Target, a YolD-like family protein from Staphylococcus: MPEQFERLHQYAVDQTKIERPILSEDQIHELNQQIHIAFQEQCPIRVRYFKGGWIQTIKMMPDKINYLDQVLIGINLKQQQQIKLSLLDIVQITLCRNAS

Starting binder, a 79-residue minibinder: HSSSELEKEAKQVKKELREMEYNMNYHLFRIVQIEREGKDSPKAKKELANLRKELASMIKRFKKKAKIFKKLIKKILSQ

This is the structural model for those sequences.
Amino acid sequence: MPEQFERLHQYAVDQTKIERPILSEDQIHELNQQIHIAFQEQCPIRVRYFKGGWIQTIKMMPDKINYLDQVLIGINLKQQQQIKLSLLDIVQITLCRNAS
Amino acid sequence: HSSSELEKEAKQVKKELREMEYNMNYHLFRIVQIEREGKDSPKAKKELANLRKELASMIKRFKKKAKIFKKLIKKILSQ
Repeated sequence: MPEQFERLHQYAVDQTKIERPILSEDQIHELNQQIHIAFQEQCPIRVRYFKGGWIQTIKMMPDKINYLDQVLIGINLKQQQQIKLSLLDIVQITLCRNAS
Repeated sequence: HSSSELEKEAKQVKKELREMEYNMNYHLFRIVQIEREGKDSPKAKKELANLRKELASMIKRFKKKAKIFKKLIKKILSQ
């Protein structure tokens, strides 16, 4: 029974996965505006990103973009560790100006 | 020459660096999106090649102006 329950759980997870979102030109422009403001103001951001069939959310203090590796680099606010997010995975950036 | 003039120049160069970074980031986001969508069409391959060439040129100009900014900051701090 435990093995069948785990298989049923995995099947349910597979049924809710999405494909990697494709962004419109307007969404790309918004992403760029938000990250630009965040770098300028040294403002934490909330990032929604694609991971393994799901959209995840993380709060981070952004540091820089690595153009060769195509990653956004910064500090995860919860774990206070460096994080690198692929630009391919990012779907939305919003500024954390007030209470989260 | 004066501290005020050096600071004004440094502020202007920093503003220009920020604007260049905005444009470089926009090009990078577009390159990434096109790499996901359709690399096989001749139109997509040409657009991607153009964006990569433009980004490389932008990065070179950014690095050169960043060196100017660093020199200005050293002059200000040495006063």

The site is largely helical, with hydrophobic side chains such as the target's Ile28, Leu87 and Leu88, polar ones such as Asn32 and Gln70, and loops bearing Leu23 and Tyr67. The binder's first helix makes most of the contacts, while its second reaches Tyr67. All structures and outcomes here are computed, not measured, and real binding may differ.

The first design has threonine in place of Tyr22, leucine in place of Asn25 and tyrosine in place of Ile31, and predicted affinity is far lower. Originally, Tyr22 lies against the target's Asn32, Gln33 and His36, and Asn25 hydrogen-bonds to the target's Tyr67. Leucine cannot make that bond, but the variant has no reliable pose, so the cause is uncertain.

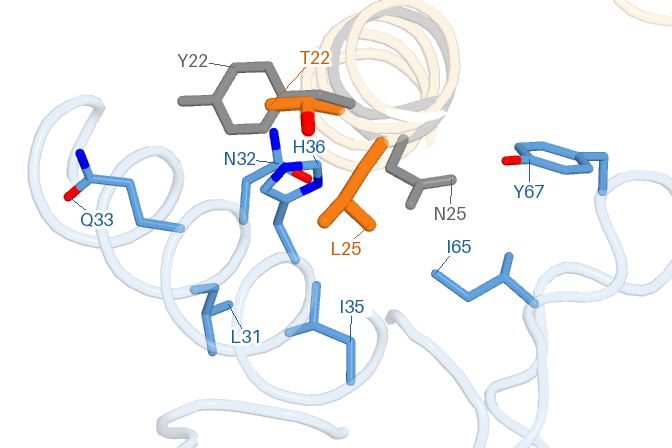
Thr22 and Leu25 laid onto the starting pose near the target's Asn32, His36 and Tyr67, with old side chains gray, new ones orange and target residues blue. These views use one predicted model apiece and draw its polar contacts as dashes; a bond that most other predictions lack is treated as absent in the text.

Leucine in place of Tyr22, alanine in place of Leu28 and valine in place of Leu55 are together computed to be unfavorable. Position 22 loses the target's Gln33, position 28 loses Gln70 and Leu87, and position 55 leaves Tyr67. The smaller side chains probably cover too little surface.

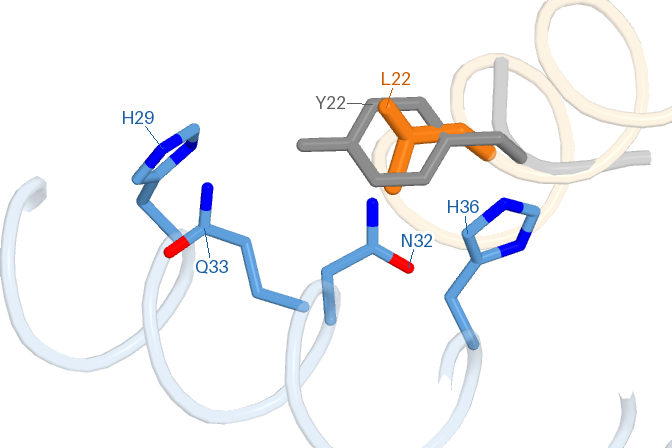
Leucine in place of Tyr22, beside the target's Asn32, Gln33 and His36.

Glycine in place of Arg18 with phenylalanine in place of Tyr22 is predicted to be neutral. Position 18 gives up the target's Gln40, while phenylalanine keeps the tyrosine's contacts, suggesting that the hydroxyl adds little.

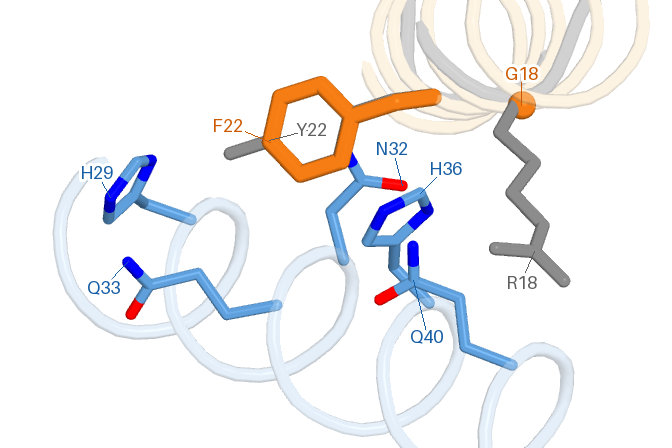
Gly18 and Phe22 with the target's Asn32, His36 and Gln40.

With lysine in place of Tyr22, proline in place of Tyr26 and lysine in place of Glu35, computed binding goes down sharply. No dependable pose emerges. Proline, which lacks a backbone NH, may disrupt the binding helix where Tyr26 met the target's Ile28, though either lysine could contribute.

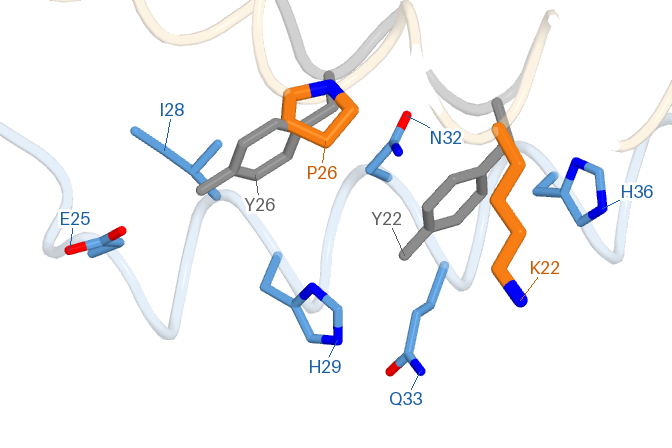
Lys22 and Pro26 laid onto the starting pose near the target's Ile28, Asn32 and His36.

Histidine in place of Tyr26, asparagine in place of Gln33 and aspartate in place of Glu35 leave predicted affinity about the same. Asn33 preserves the hydrogen bond to the backbone of the target's Leu23. His26 only grazes the target's Ile28, hinting that the tyrosine's packing there is dispensable.

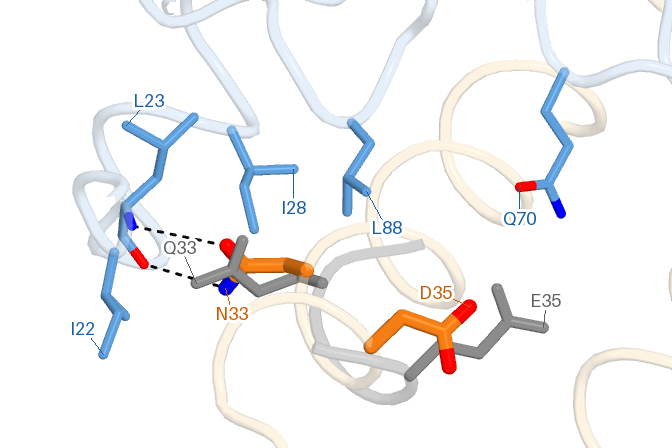
Asn33 and Asp35 near the target's Leu23, Ile28 and Gln70.

Glycine in place of Arg18, leucine in place of Phe29 and arginine in place of Asn50 are predicted to be beneficial, giving the best design so far. Leu29 retains the target's Ile28, Leu31 and Asn32 but loses Leu87, Gly18 lets go of Gln40, and Arg50 has no lasting contact. Leucine may fit this mostly hydrophobic patch more easily than a rigid ring, but the changes are not tested separately.

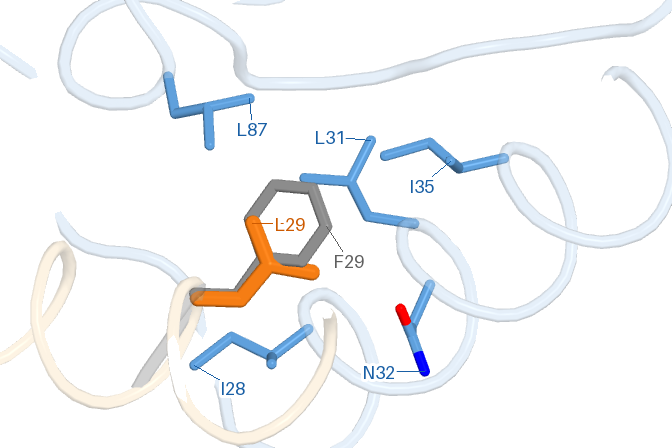
Leucine in place of Phe29, among the target's Ile28, Leu31, Asn32 and Leu87.

On this new background, glutamate in place of Leu28, lysine in place of Gln33 and glutamate in place of Leu55 barely move computed binding. Both glutamates still pack against the target's Tyr67, and Glu28 keeps Leu87 and hydrogen-bonds to Gln70. Lys33 loses the bond to the target's Leu23. Reach may matter more than hydrophobicity at positions 28 and 55.

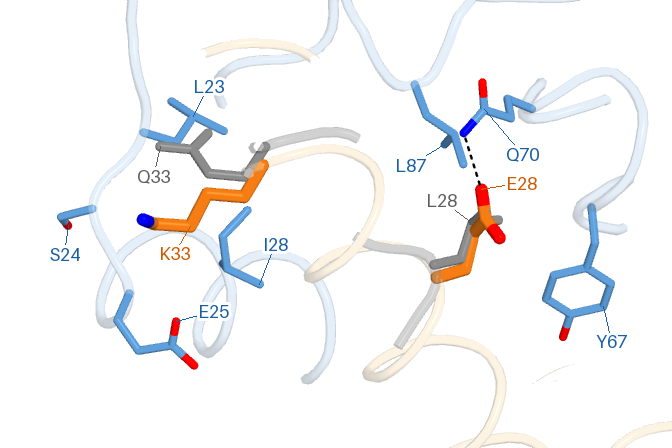
Glu28 and Lys33 with the target's Leu23, Ile28, Tyr67 and Gln70.

Next come arginine in place of Lys15, alanine in place of Gln33 and glutamine in place of Glu35. Predicted affinity is higher, and all are carried forward. Ala33 forfeits the bond to the target's Leu23, Gln35 hydrogen-bonds to the target's Gln70 as the glutamate now does, and Arg15 stays clear of the interface. The binder's Leu29 shifts from the target's Ile28 to Leu87, so a small residue at 33 may let the helix settle differently.

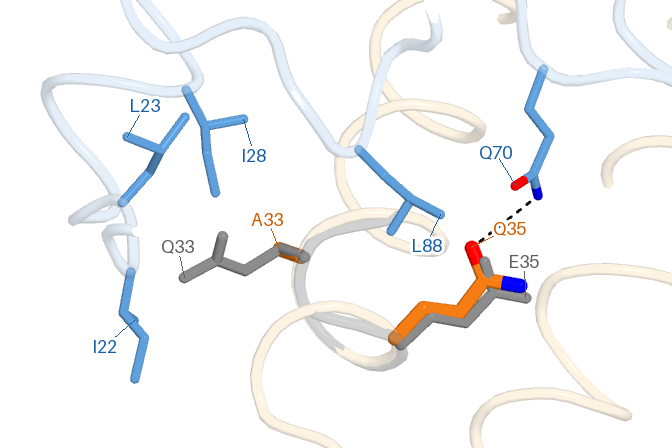
Ala33 and Gln35 near the target's Leu23, Ile28 and Gln70.

Alanine in place of Lys11, phenylalanine in place of Tyr22 and tyrosine in place of Phe69 are computed to be unfavorable. Phe22 keeps the tyrosine's contacts and adds the target's Gln33, and the other positions lie off the interface. The binder's Tyr26 stops packing on the target's His29, but the contacts offer no clear explanation.

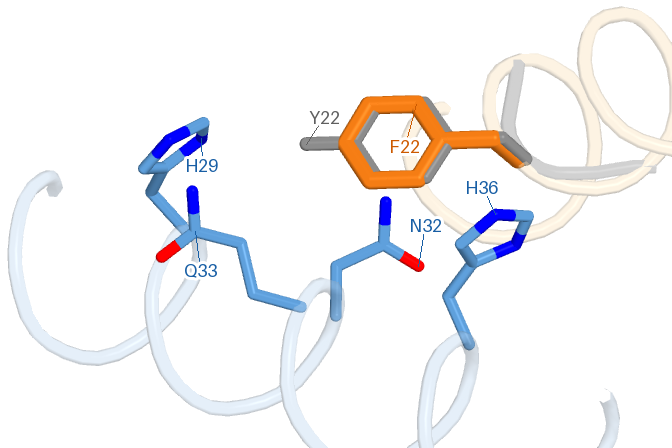
Phenylalanine in place of Tyr22, by the target's Asn32, Gln33 and His36.

Isoleucine in place of Val32, leucine in place of Gln35 and leucine in place of Arg36 are predicted to be strongly deleterious. Ile32 still meets the target's Leu87 and Leu88. However, Leu35 loses the bond to the target's Gln70, and Leu36 cannot replace arginine's hydrogen bonds to the backbone of Leu87, Leu88 and Ile90. Losing these polar anchors is the likely cost.

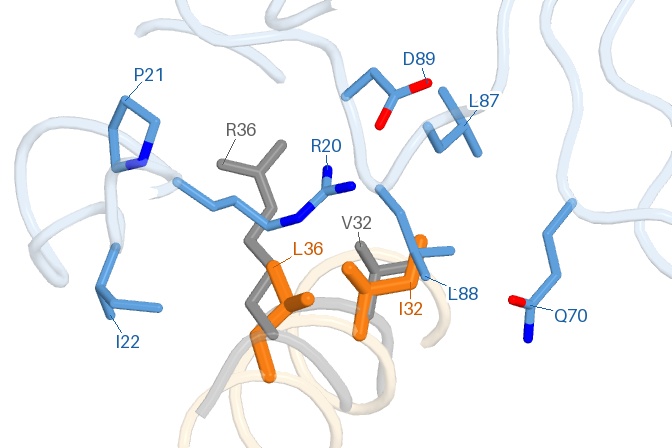
Leu36 and Ile32 near the target's Arg20, Leu87 and Leu88.

Phenylalanine in place of Tyr22, lysine in place of Arg61 and aspartate in place of Lys63 are computed to be neutral. The ring again covers the target's Asn32, Gln33 and His36, while positions 61 and 63 make no stable contact. This suggests that Phe22 alone does not explain the drop seen with Ala11 and Tyr69.

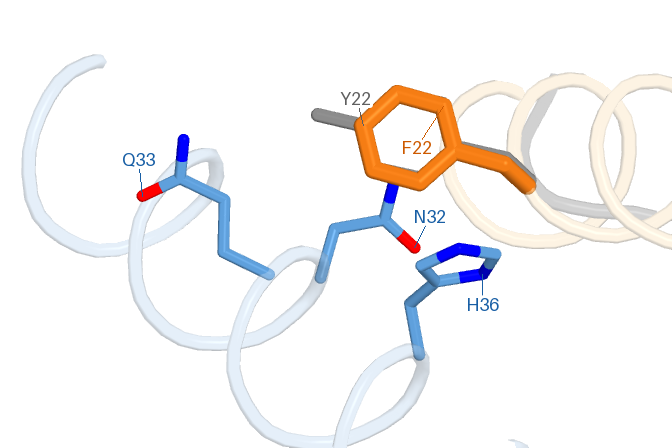
Phe22 against the target's Asn32, Gln33 and His36.

Predicted affinity is much lower with lysine in place of Leu28, lysine in place of Arg30 and proline in place of Arg36. Lys28 keeps only the target's Tyr67, Lys30 loses a salt bridge to the target's Glu25, and Pro36 loses arginine's bonds to the target backbone. The binder's Met24 and Asn25 also lose packing and a hydrogen bond, respectively, at Tyr67, so the helix may be disturbed more widely.

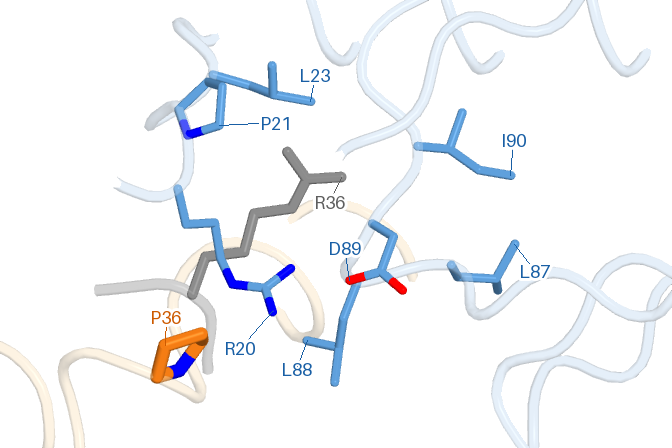
Proline in place of Arg36, near the target's Arg20, Leu87, Leu88 and Ile90.

With glycine in place of Tyr26 and lysine in place of Leu48, computed binding goes up, and this becomes the best design so far. Tyr26 had packed on the target's Ile28 and His29, with hydrogen bonds to His29 and Asn32, whereas glycine merely brushes Asn32. Position 48 has no steady contact before or after. The contacts do not explain the gain, and either change could be responsible.

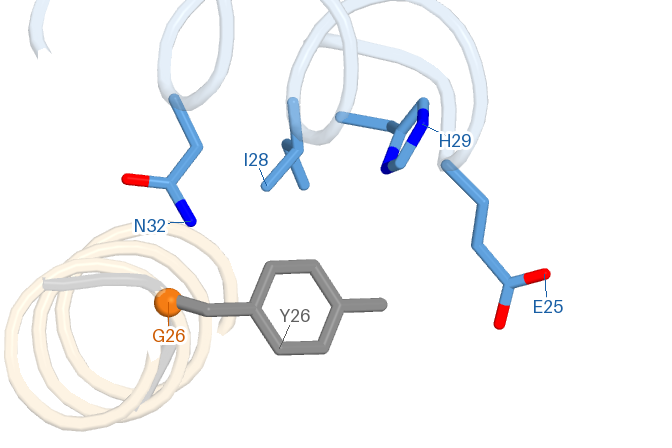
Glycine in place of Tyr26, facing the target's Ile28, His29 and Asn32.

Histidine in place of Asn25, asparagine in place of Gln35 and methionine in place of Leu55 are computed to be highly unfavorable. His25 keeps the bond to the target's Tyr67 and adds Phe39 and Ile65, and Met55 stays on Tyr67. The shorter Asn35 no longer bonds to the target's Gln70. That loss or crowding by histidine may be responsible, although shortening position 35 to aspartate was tolerated in the starting design.

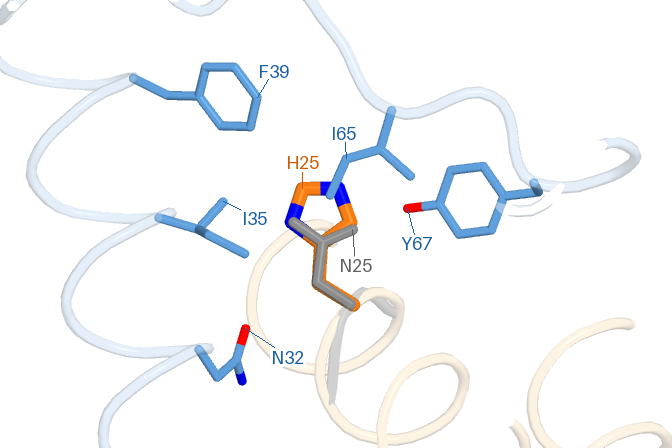
Histidine in place of Asn25, among the target's Phe39, Ile65 and Tyr67.

Aspartate in place of Asn25 and alanine in place of Glu37 are predicted to be neutral. Aspartate, similar in size to asparagine, maintains the hydrogen bond to the target's Tyr67. Ala37 nearly loses the target's Ile22, apparently at little cost.

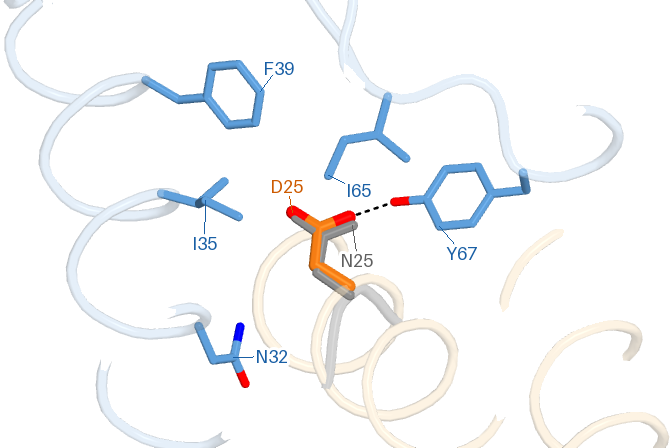
Aspartate in place of Asn25, near the target's Ile65 and Tyr67.

Serine in place of Pro42 and arginine in place of Lys45 leave computed binding essentially unchanged. Both positions are in the second helix, and neither engages the target before or after.

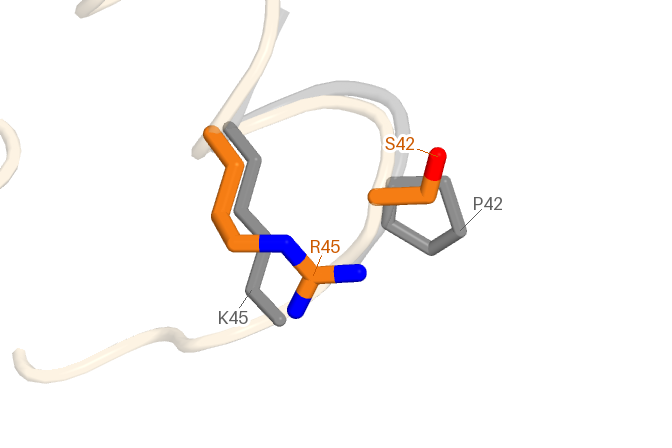
Ser42 and Arg45, with no target residue close enough to be drawn.

The best design overall carries Arg15, Gly18, Gly26, Leu29, Ala33, Gln35, Lys48 and Arg50. Its modelled interface is confident, and its predicted affinity is far higher than at the start.

Final binder: HSSSELEKEAKQVKRELGEMEYNMNGHLLRIVAIQREGKDSPKAKKEKARLRKELASMIKRFKKKAKIFKKLIKKILSQ

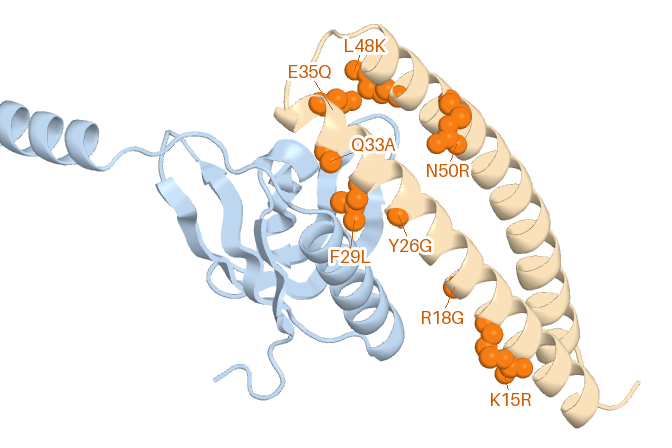
The final complex, with the target pale blue, the binder pale orange and side chains that differ from the start as orange spheres.

For this target, the predictions favor arginine at binder position 36, bonding to the backbone of the target's Pro21, Leu87, Leu88 and Ile90, and a residue such as glutamine at 35 that reaches the target's Gln70. They favor an aromatic ring at 22 against the target's Asn32 and His36, and a compact hydrogen-bonding residue, asparagine or aspartate, at 25 for the target's Tyr67. The binder's Leu28, Leu29 and Val32 cover the patch around the target's Leu87, while Met24, Leu55 and Ile59 pack on Tyr67. Glutamate is tolerated at 28 and 55, and small residues suffice at 18, 26 and 33.

The predictions argue against proline in the binding helix, replacing Arg36, shrinking positions 22, 28 and 55 together, and probably leucine or histidine at 25. Because the changes come in groups, each of these preferences is an inference.